Side-chain replacements in a nanobody against an acid phosphatase

The starting design is a nanobody that lays all three of its CDR loops against a HAD family acid phosphatase from Bacillales, possibly a single domain of the enzyme. All structures and outcomes here are computed, so every verdict on binding is a prediction, not a measurement.

Target: KNKRKHKYASALDLEETVLDNSPYQGYASRHNKSFPEGWHEWVQAAKAKPVYGAKEFLKYADKKGVDIYYISERDKEKDLKATHKNLKQQGIPEAKKSHILLKGKDDKSKESGRQIVQKDHKLVMLFGDHLLDCT

Starting nanobody: QVQLVESGGGLVQPGGSLRLSCAASGSISIFVILGWYRQAPGEQRESVASMLLRGMTNYADSVKGRFTISRDNAKNTVALQMNSLKPEDTAVYYCHAGRVPDDDLVEYWGQGTQVTVSS

Predicted complex (target, then binder):
């Protein structure tokens, strides 16, 4: 089942490709706030909609056998439960907690999540029928 | 059916710049995949730059740092800014788009625009 270095995965940025956080951006603008003010509360609400087309594309990638991991600078300790809830409620494939790689206390960036995936996978991105190396 | 039409190709000297534009006959917001491919004589068509969903990009190693893909949803266009052009960039450039309406990929291609980099 597990063939190291030949098991393909995509590591997708939650905030740029999967979830639409524009309501937070509008709230922050209207109240003269800047990130991270109000961000935790937005995340805890678990109300982000998918970016247009994201759910359909992710279902296609899942159907093609690409493992999908979701990476984010969201706080792992505080935000994992709400993030998992948000993804499940929106029907996002492969949204189990082990595939949601958030920023831990000692992590500096999303790069830690990508490195975790790379230990057992080749990072790729599906463009049409072509898998492109995204390492 | 969506139609894609490229423009902005032409002849340019090495080191020069060109901006390719791809106009869609309908909204590009329906596409989860947007990209540019190129094909030189005798070569296979190759990916140059791609954009997934609303912002994840991928570039061929040979063009990284020199080319930039972008989209304008209001104008329904996809652009490729090409800087520091080299003779090796000479090719026909094709606009590419894809969507997944019901678990299957549907892809669209333009007819291509010629880019020639020559002194």
């Amino acid at each position: 089942k597990n063939k190291r270095k030949h098991k393909y995965a995509s590591a997708l940025d939650l905030e740029e490709t999967v979830l639409d956080n524009s309501p937070y951006q509008g709230y922050a603008s209207r109240h003269n706030k800047s990130f991270p003010e109000g961000w935790h509360e937005w995340v805890q609400a678990a109300k982000a909609k998918p970016v247009y087309g994201a759910k359909e594309f992710l279902k296609y990638a899942d159907k093609k056998g690409v493992d999908i991991y979701y990476i984010s600078e969201r706080d792992k300790e505080k935000d994992l439960k709400a993030t998992h809830k948000n993804l499940k409620q929106q029907g996002i494939p492969e949204a189990k907690k082990s595939h949601i790689l958030l920023k831990g206390k000692d992590d500096k960036s999303k790069e830690s999540g990508r490195q975790i995936v790379q230990k057992d996978h080749k990072l790729v991105m599906l463009f049409g029928d072509h898998l492109l190396d995204c390492t | 059916q969506v139609q894609l039409v490229e423009s902005g190709g032409g002849l340019v000297q090495p080191g020069g710049s060109l901006r390719l534009s791809c106009a869609a006959s309908g909204s590009i917001s329906i596409f989860v995949i947007l990209g540019w491919y190129r094909q030189a004589p005798g070569e296979q068509r190759e990916s140059v730059a791609s954009m997934l969903l609303r912002g994840m990009t991928n570039y061929a190693d040979s063009v990284k740092g020199r080319f930039t893909i972008s989209r304008d949803n209001a104008k329904n266009t996809v652009a490729l800014q090409m800087n520091s052009l080299k003779p090796e960039d000479t090719a026909v450039y094709y606009c590419h788009a894809g969507r997944v309406p019901d678990d299957d990929l549907v892809e669209y291609w333009g007819q291509g625009t010629q880019v020639t980099v020559s002194s």

Numbering is sequential along each chain, without an antibody scheme. CDR1 rests against the target's Tyr52, Gly53, Phe57 and Phe127. CDR2 spans the target's Leu12, Glu16, Thr17, Ala54, Phe57, Met125 and Phe127, while CDR3 reaches its Glu56, Tyr60 and Lys63. Each mutant is made from and compared with the running best, initially this design.

Problem. Suppose Leu53 in the binder's CDR2 were changed to Met. What would happen to binding?

Solution. It is predicted to weaken. Leu53 lies against the target's Thr17 and Ala54, and the mutant cannot be placed reliably. The site may prefer compact, branched leucine to a longer, more flexible chain. Leu53 stays.

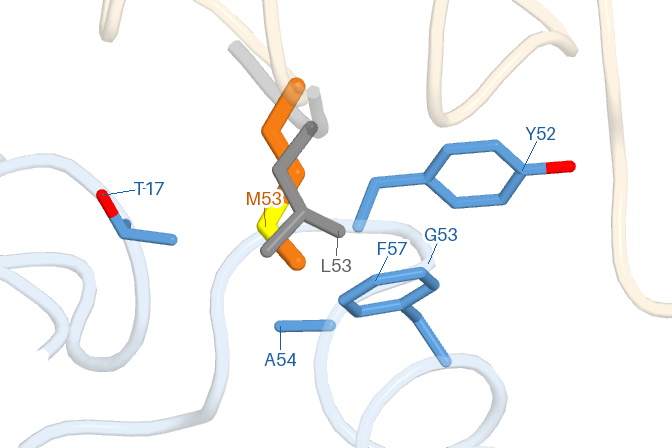
Leu53 to Met near the target's Thr17 and Ala54, with the old side chain gray, the new one orange and target residues blue. The close-ups each come from a single predicted structure, whose polar contacts are dashed; the text goes by what most predictions agree on, which may be fewer bonds.

Problem. Is Val100 to Lys, in the binder's CDR3, a gain-of-affinity replacement?

Solution. No, predicted affinity falls sharply, and the replacement is dropped. Val100 touches the target's Glu56 and Tyr60 on a helix. Lysine could in principle pair with the glutamate, but no dependable binding mode emerges, suggesting that a small nonpolar group fits better.

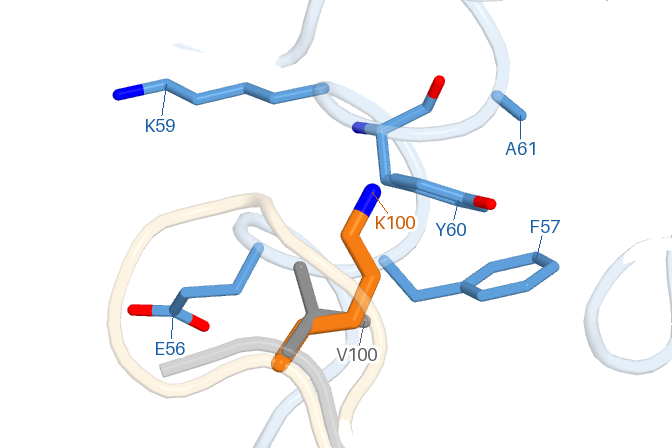
Val100 to Lys, overlaid on the earlier design's pose, near the target's Glu56, Phe57 and Tyr60.

Problem. Does Leu52 to Met, in the binder's CDR2, damage the interface?

Solution. Yes, binding is expected to suffer badly. Leu52 nestles among the target's Phe57, Met125 and Phe127, and with methionine the docking becomes uncertain. Both side chains are hydrophobic, so shape probably matters here too. Leu52 stays.

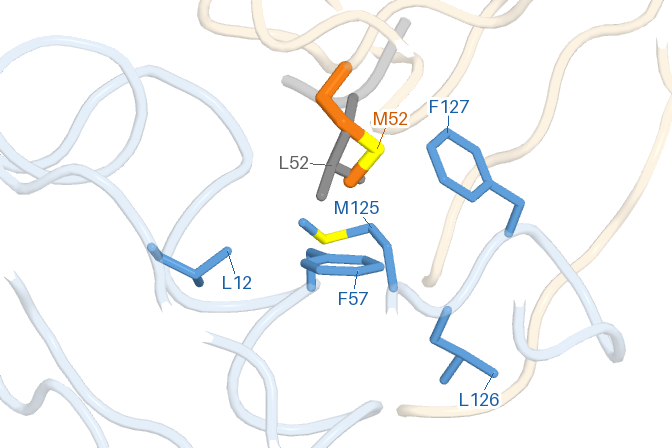
Leu52 to Met, overlaid on the earlier design's pose, near the target's Phe57, Met125 and Phe127.

Problem. Suppose the binder's CDR2 carried Gly55 to Arg. How would binding respond?

Solution. It is predicted to improve greatly, and this mutant becomes the running best. Gly55 has no lasting contact, whereas arginine lies along the target's Glu16. A long, positive side chain plausibly suits this acidic loop, although no salt bridge to it appears. The gain comes even though the binder's Arg54 loses its salt bridge to the target's Asp20.

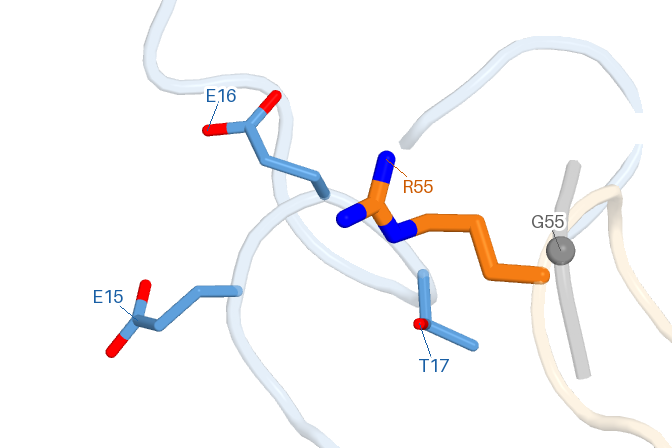
Gly55 to Arg beside the target's Glu15, Glu16 and Thr17.

Problem. Does Met51 to Phe, in the binder's CDR2, raise affinity?

Solution. No, predicted affinity is essentially unchanged, so Met51 stays. Methionine only grazes the target's Phe127, and phenylalanine makes no consistent contact, so the position seems peripheral. The binder's Arg54 gains contact with the target's Tyr52 and a hydrogen bond to its backbone, without net benefit.

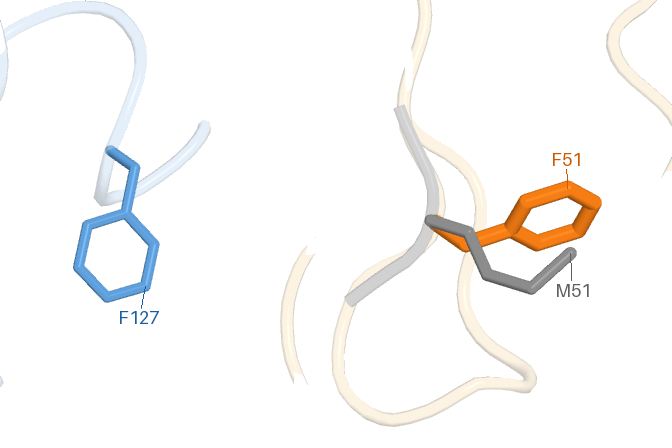
Met51 to Phe near the target's Phe127.

Problem. Can you tell whether Arg55 to Pro in the binder harms the interface?

Solution. Yes, predicted binding is much weaker, and Arg55 is retained. Proline still touches the target's Glu16, so contact alone is evidently not enough. It removes the positive charge and constrains the backbone, which may shift the loops: the binder's Ile33 loses contact with the target's Phe57.

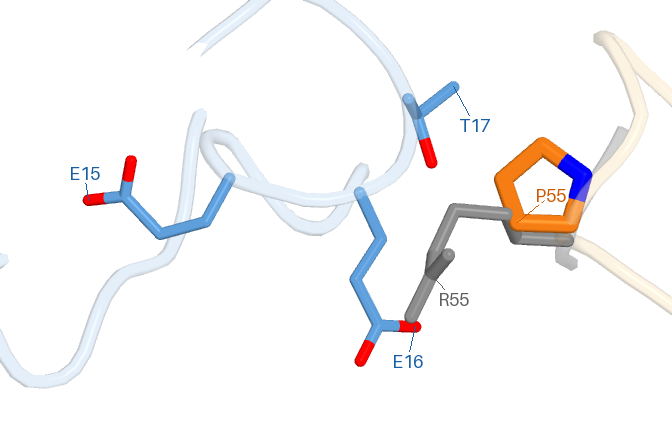
Arg55 to Pro beside the target's Glu15, Glu16 and Thr17.

Problem. Suppose Leu52 to Lys were introduced into the binder. What would follow?

Solution. Binding is expected to weaken greatly, and Leu52 stays. The mutant finds no convincing placement. Lysine would bring a charge among the target's nonpolar Phe57, Met125 and Phe127, but since uncharged methionine also fares badly, losing leucine's shape may be reason enough.

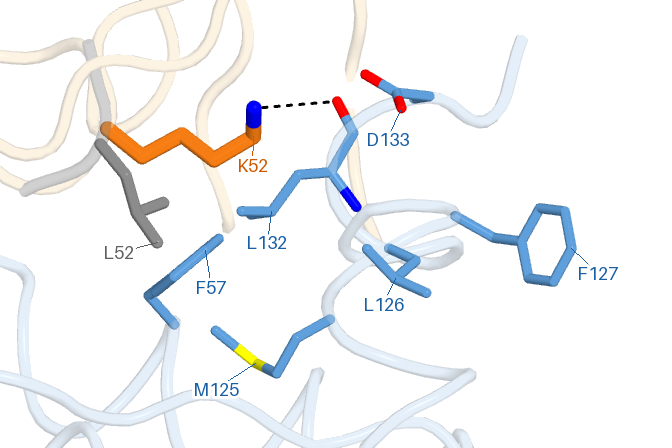
Leu52 to Lys near the target's Phe57, Met125 and Phe127.

Problem. Do Val100 to Lys, Asp102 to Asn and Glu107 to Tyr, all in the binder's CDR3, together increase affinity?

Solution. No, computed affinity drops steeply, and none is kept. In the running best, Val100 meets the target's Glu56, Phe57 and Tyr60, Asp102 has no stable partner, and Glu107 brushes the target's Gly128. The mutant's position is unresolved. Lys100 is very unfavorable alone in the starting design and could account for this, leaving the other two unjudged.

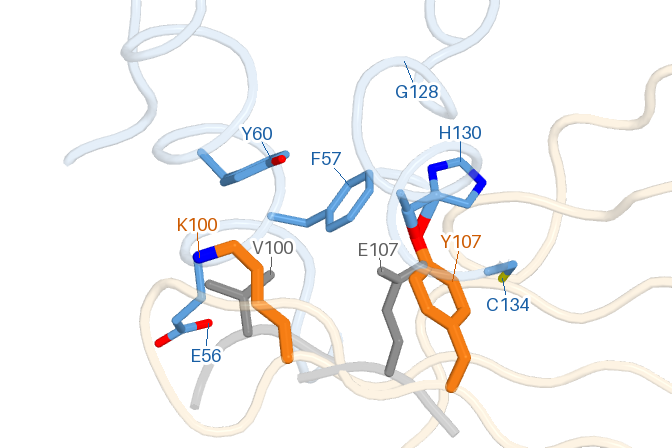
Val100 to Lys and Glu107 to Tyr near the target's Glu56, Phe57, Tyr60 and Gly128.

Problem. Would Asn58 to Arg, in the binder's CDR2, damage the interface?

Solution. No, binding is predicted to benefit, making this the running best. Asn58 by now sits against the target's Cys134, whereas arginine only skims the target's Met125. That light contact does not explain the gain, though greater reach or a positive charge near the target's Asp133 might help.

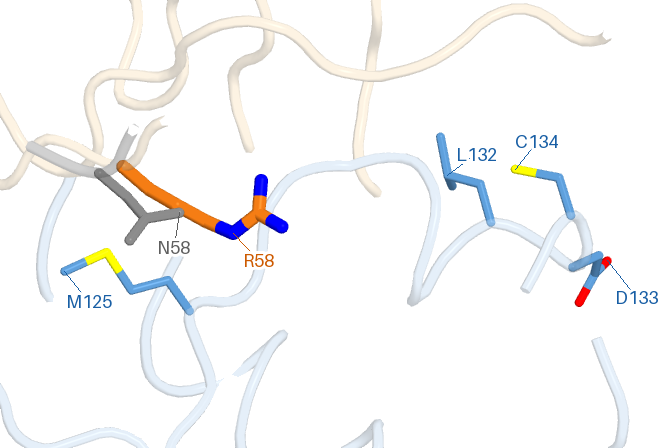
Asn58 to Arg near the target's Met125, Leu132, Asp133 and Cys134.

Problem. Suppose the binder received both Arg58 to Asn and Glu107 to Asp. What would happen to binding?

Solution. It would probably weaken, so neither is adopted. Asn58 returns to the target's Cys134, and Asp107, like glutamate, leaves a negative charge near the target's Asp129. The binder's framework Ser47 gains contact with the target's Leu132. Undoing the favorable arginine is a plausible cause, but Asp107 may contribute.

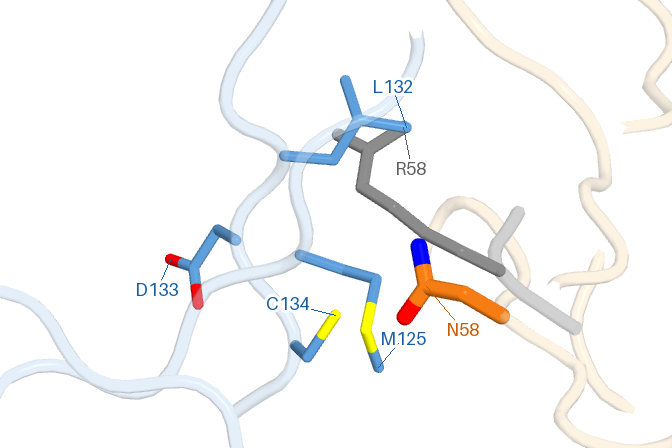
Arg58 to Asn near the target's Met125, Asp133 and Cys134.

Problem. Is Ile30 to Gly combined with Ile33 to Met, in the binder's CDR1, a gain in affinity?

Solution. Yes, predicted affinity improves, and both enter the running best. Gly30 gives up most of isoleucine's contact with the target's Tyr52, while Met33 keeps the target's Phe57 and Phe127 as partners. The binder's Arg58 settles against the target's Met125 as Met56 leaves it, and the binder's Asp103 loses a backbone hydrogen bond to the target's Lys63. Flexible methionine may fit the aromatic rings better, or glycine may relax the loop; their effects cannot be separated.

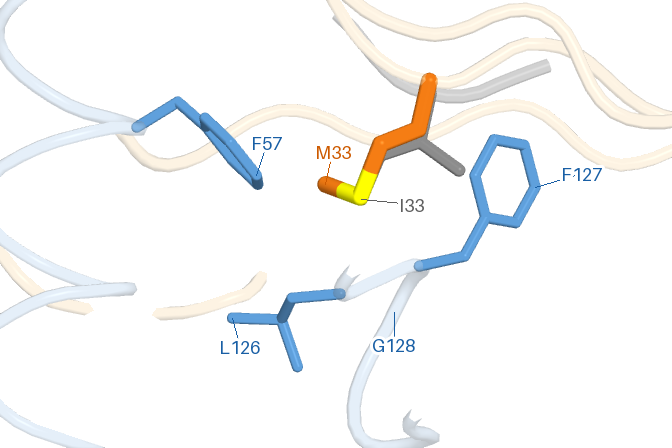
Ile33 to Met near the target's Phe57 and Phe127.

Problem. Do Arg58 to Lys and Glu107 to Gln in the binder together harm the interface?

Solution. Yes, modeled binding suffers greatly, and both are discarded. Arg58 now touches the target's Met125, Leu132 and Cys134 and hydrogen-bonds to the backbone of its Asp133. Lysine keeps only Met125. Gln107 removes the like charge near the target's Asp129 and grazes its Leu132. Among other shifts, the binder's His96 loses the target's Phe127. Arginine's broad, hydrogen-bonding tip may matter beyond its charge, though neither replacement is tested alone.

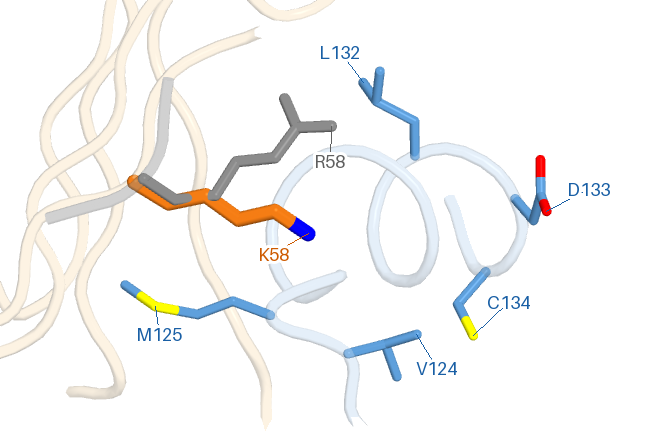
Arg58 to Lys near the target's Met125, Leu132, Asp133 and Cys134.

Problem. Suppose Met56 to Gln in CDR2 and Asp103 to Glu in CDR3 were introduced into the binder. How would binding change?

Solution. Probably very little, so the running best stands. Met56 touches the target's Leu12 and Thr17; glutamine keeps Leu12, trades Thr17 for Met125 and hydrogen-bonds to the backbone of the target's Ala11. Asp103 only brushes the target's Tyr60 and Lys63, whereas the longer glutamate forms a salt bridge with its Lys59 and a backbone hydrogen bond to Lys63. However, the binder's Leu52 loses the target's Phe127, which may offset the new polar contacts.

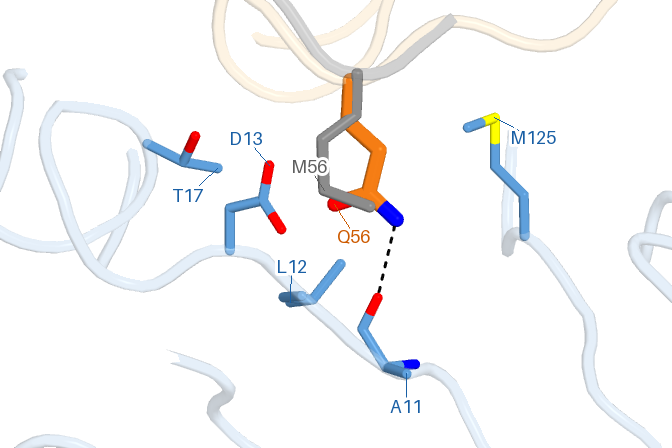
Met56 to Gln near the target's Ala11, Leu12, Thr17 and Met125.

Problem. Is Leu53 to His in the binder a gain-of-affinity replacement?

Solution. No, predicted affinity is far lower, and Leu53 remains. Histidine meets the same target residues, Thr17, Ala54 and Phe57, while the binder's Val100 loses Phe57 and small gains appear elsewhere. A flat, polar ring probably fits this largely nonpolar spot poorly. As with methionine, leucine's shape seems hard to replace.

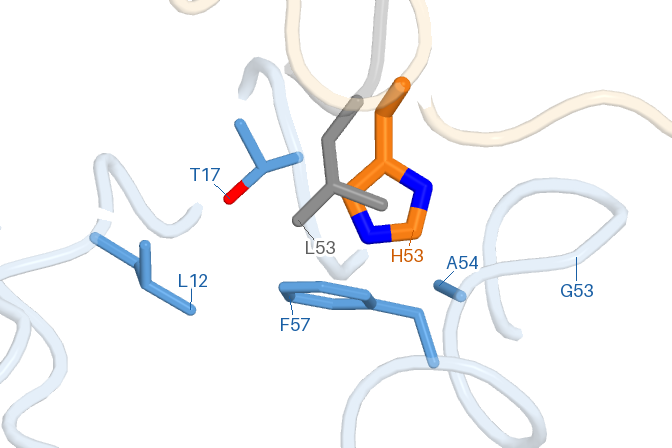
Leu53 to His near the target's Thr17, Ala54 and Phe57.

Problem. Would Val32 to Ile in CDR1, with Ser50 to Leu and Leu53 to Ser in CDR2, damage the binder's interface?

Solution. Yes, a large loss is predicted, and none is carried forward. Val32 rests on the target's Gly53 and Phe57, Ser50 on its Phe127, and Leu53 on its Thr17, Ala54 and Phe57. The mutant has no trustworthy docked position. Two larger side chains may crowd the interface while serine leaves a gap, but the blame cannot be divided.

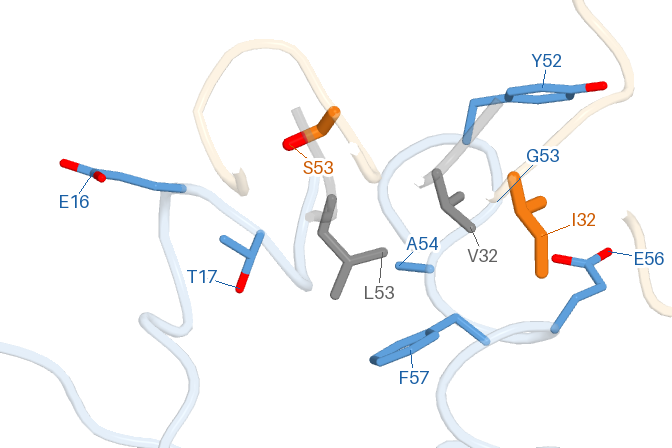
Val32 to Ile and Leu53 to Ser near the target's Thr17, Gly53, Ala54 and Phe57.

Problem. Suppose the binder carried Ser29 to His in CDR1, Arg54 to Tyr in CDR2 and Asp103 to Glu in CDR3. What would happen to binding?

Solution. It is predicted to improve, and all three join the running best. His29 leans on the target's Tyr52, which serine hardly reaches. Tyr54 gives up arginine's salt bridge to the target's Glu16, keeps its Val51, and adds contact with Tyr52 and a hydrogen bond to that residue's backbone. Glu103, like aspartate, only grazes the target's Tyr60 and Lys63. Rings gathering around Tyr52 are a plausible explanation, though no replacement is isolated.

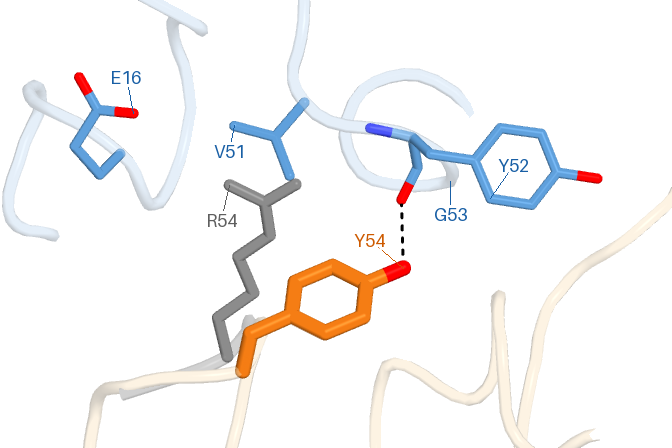
Arg54 to Tyr near the target's Glu16, Val51 and Tyr52.

This last mutant is the overall best, with a confidently modeled interface and far better predicted binding than the start. It carries Ser29 to His, Ile30 to Gly, Ile33 to Met, Arg54 to Tyr, Gly55 to Arg, Asn58 to Arg and Asp103 to Glu.

Final nanobody: QVQLVESGGGLVQPGGSLRLSCAASGSIHGFVMLGWYRQAPGEQRESVASMLLYRMTRYADSVKGRFTISRDNAKNTVALQMNSLKPEDTAVYYCHAGRVPDEDLVEYWGQGTQVTVSS

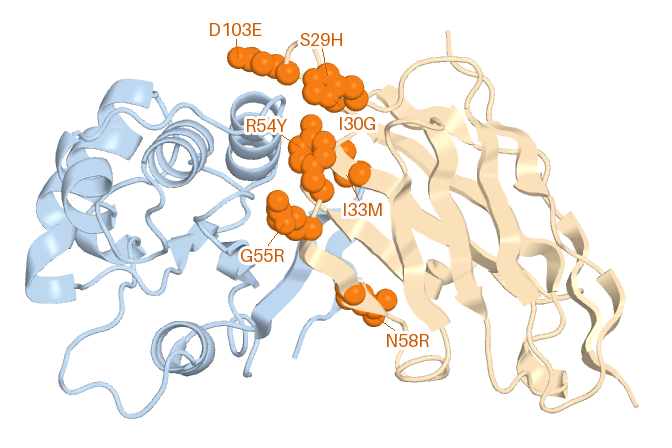
The final complex, with the target pale blue, the binder pale orange and side chains that differ from the start as orange spheres.

For this target, the predictions favor a closely fitted nonpolar center. The binder's Leu52 covers the target's Phe57, Met125 and Phe127, Leu53 sits by its Thr17, Ala54 and Phe57, and Val100 meets its helix at Glu56, Phe57 and Tyr60. Around that center, they favor arginine at binder position 55, beside the target's Glu16, and at 58, near its Met125 and Asp133. With support only from combined replacements, they also favor Met33 with Gly30 in CDR1, and rings at binder positions 29 and 54 around the target's Tyr52.

They argue against methionine or lysine at binder position 52, methionine or histidine at 53, proline at 55 and lysine at 100. Swapping Arg58 for lysine looks risky, and extra polar contacts should not be assumed to help when nonpolar contact is lost.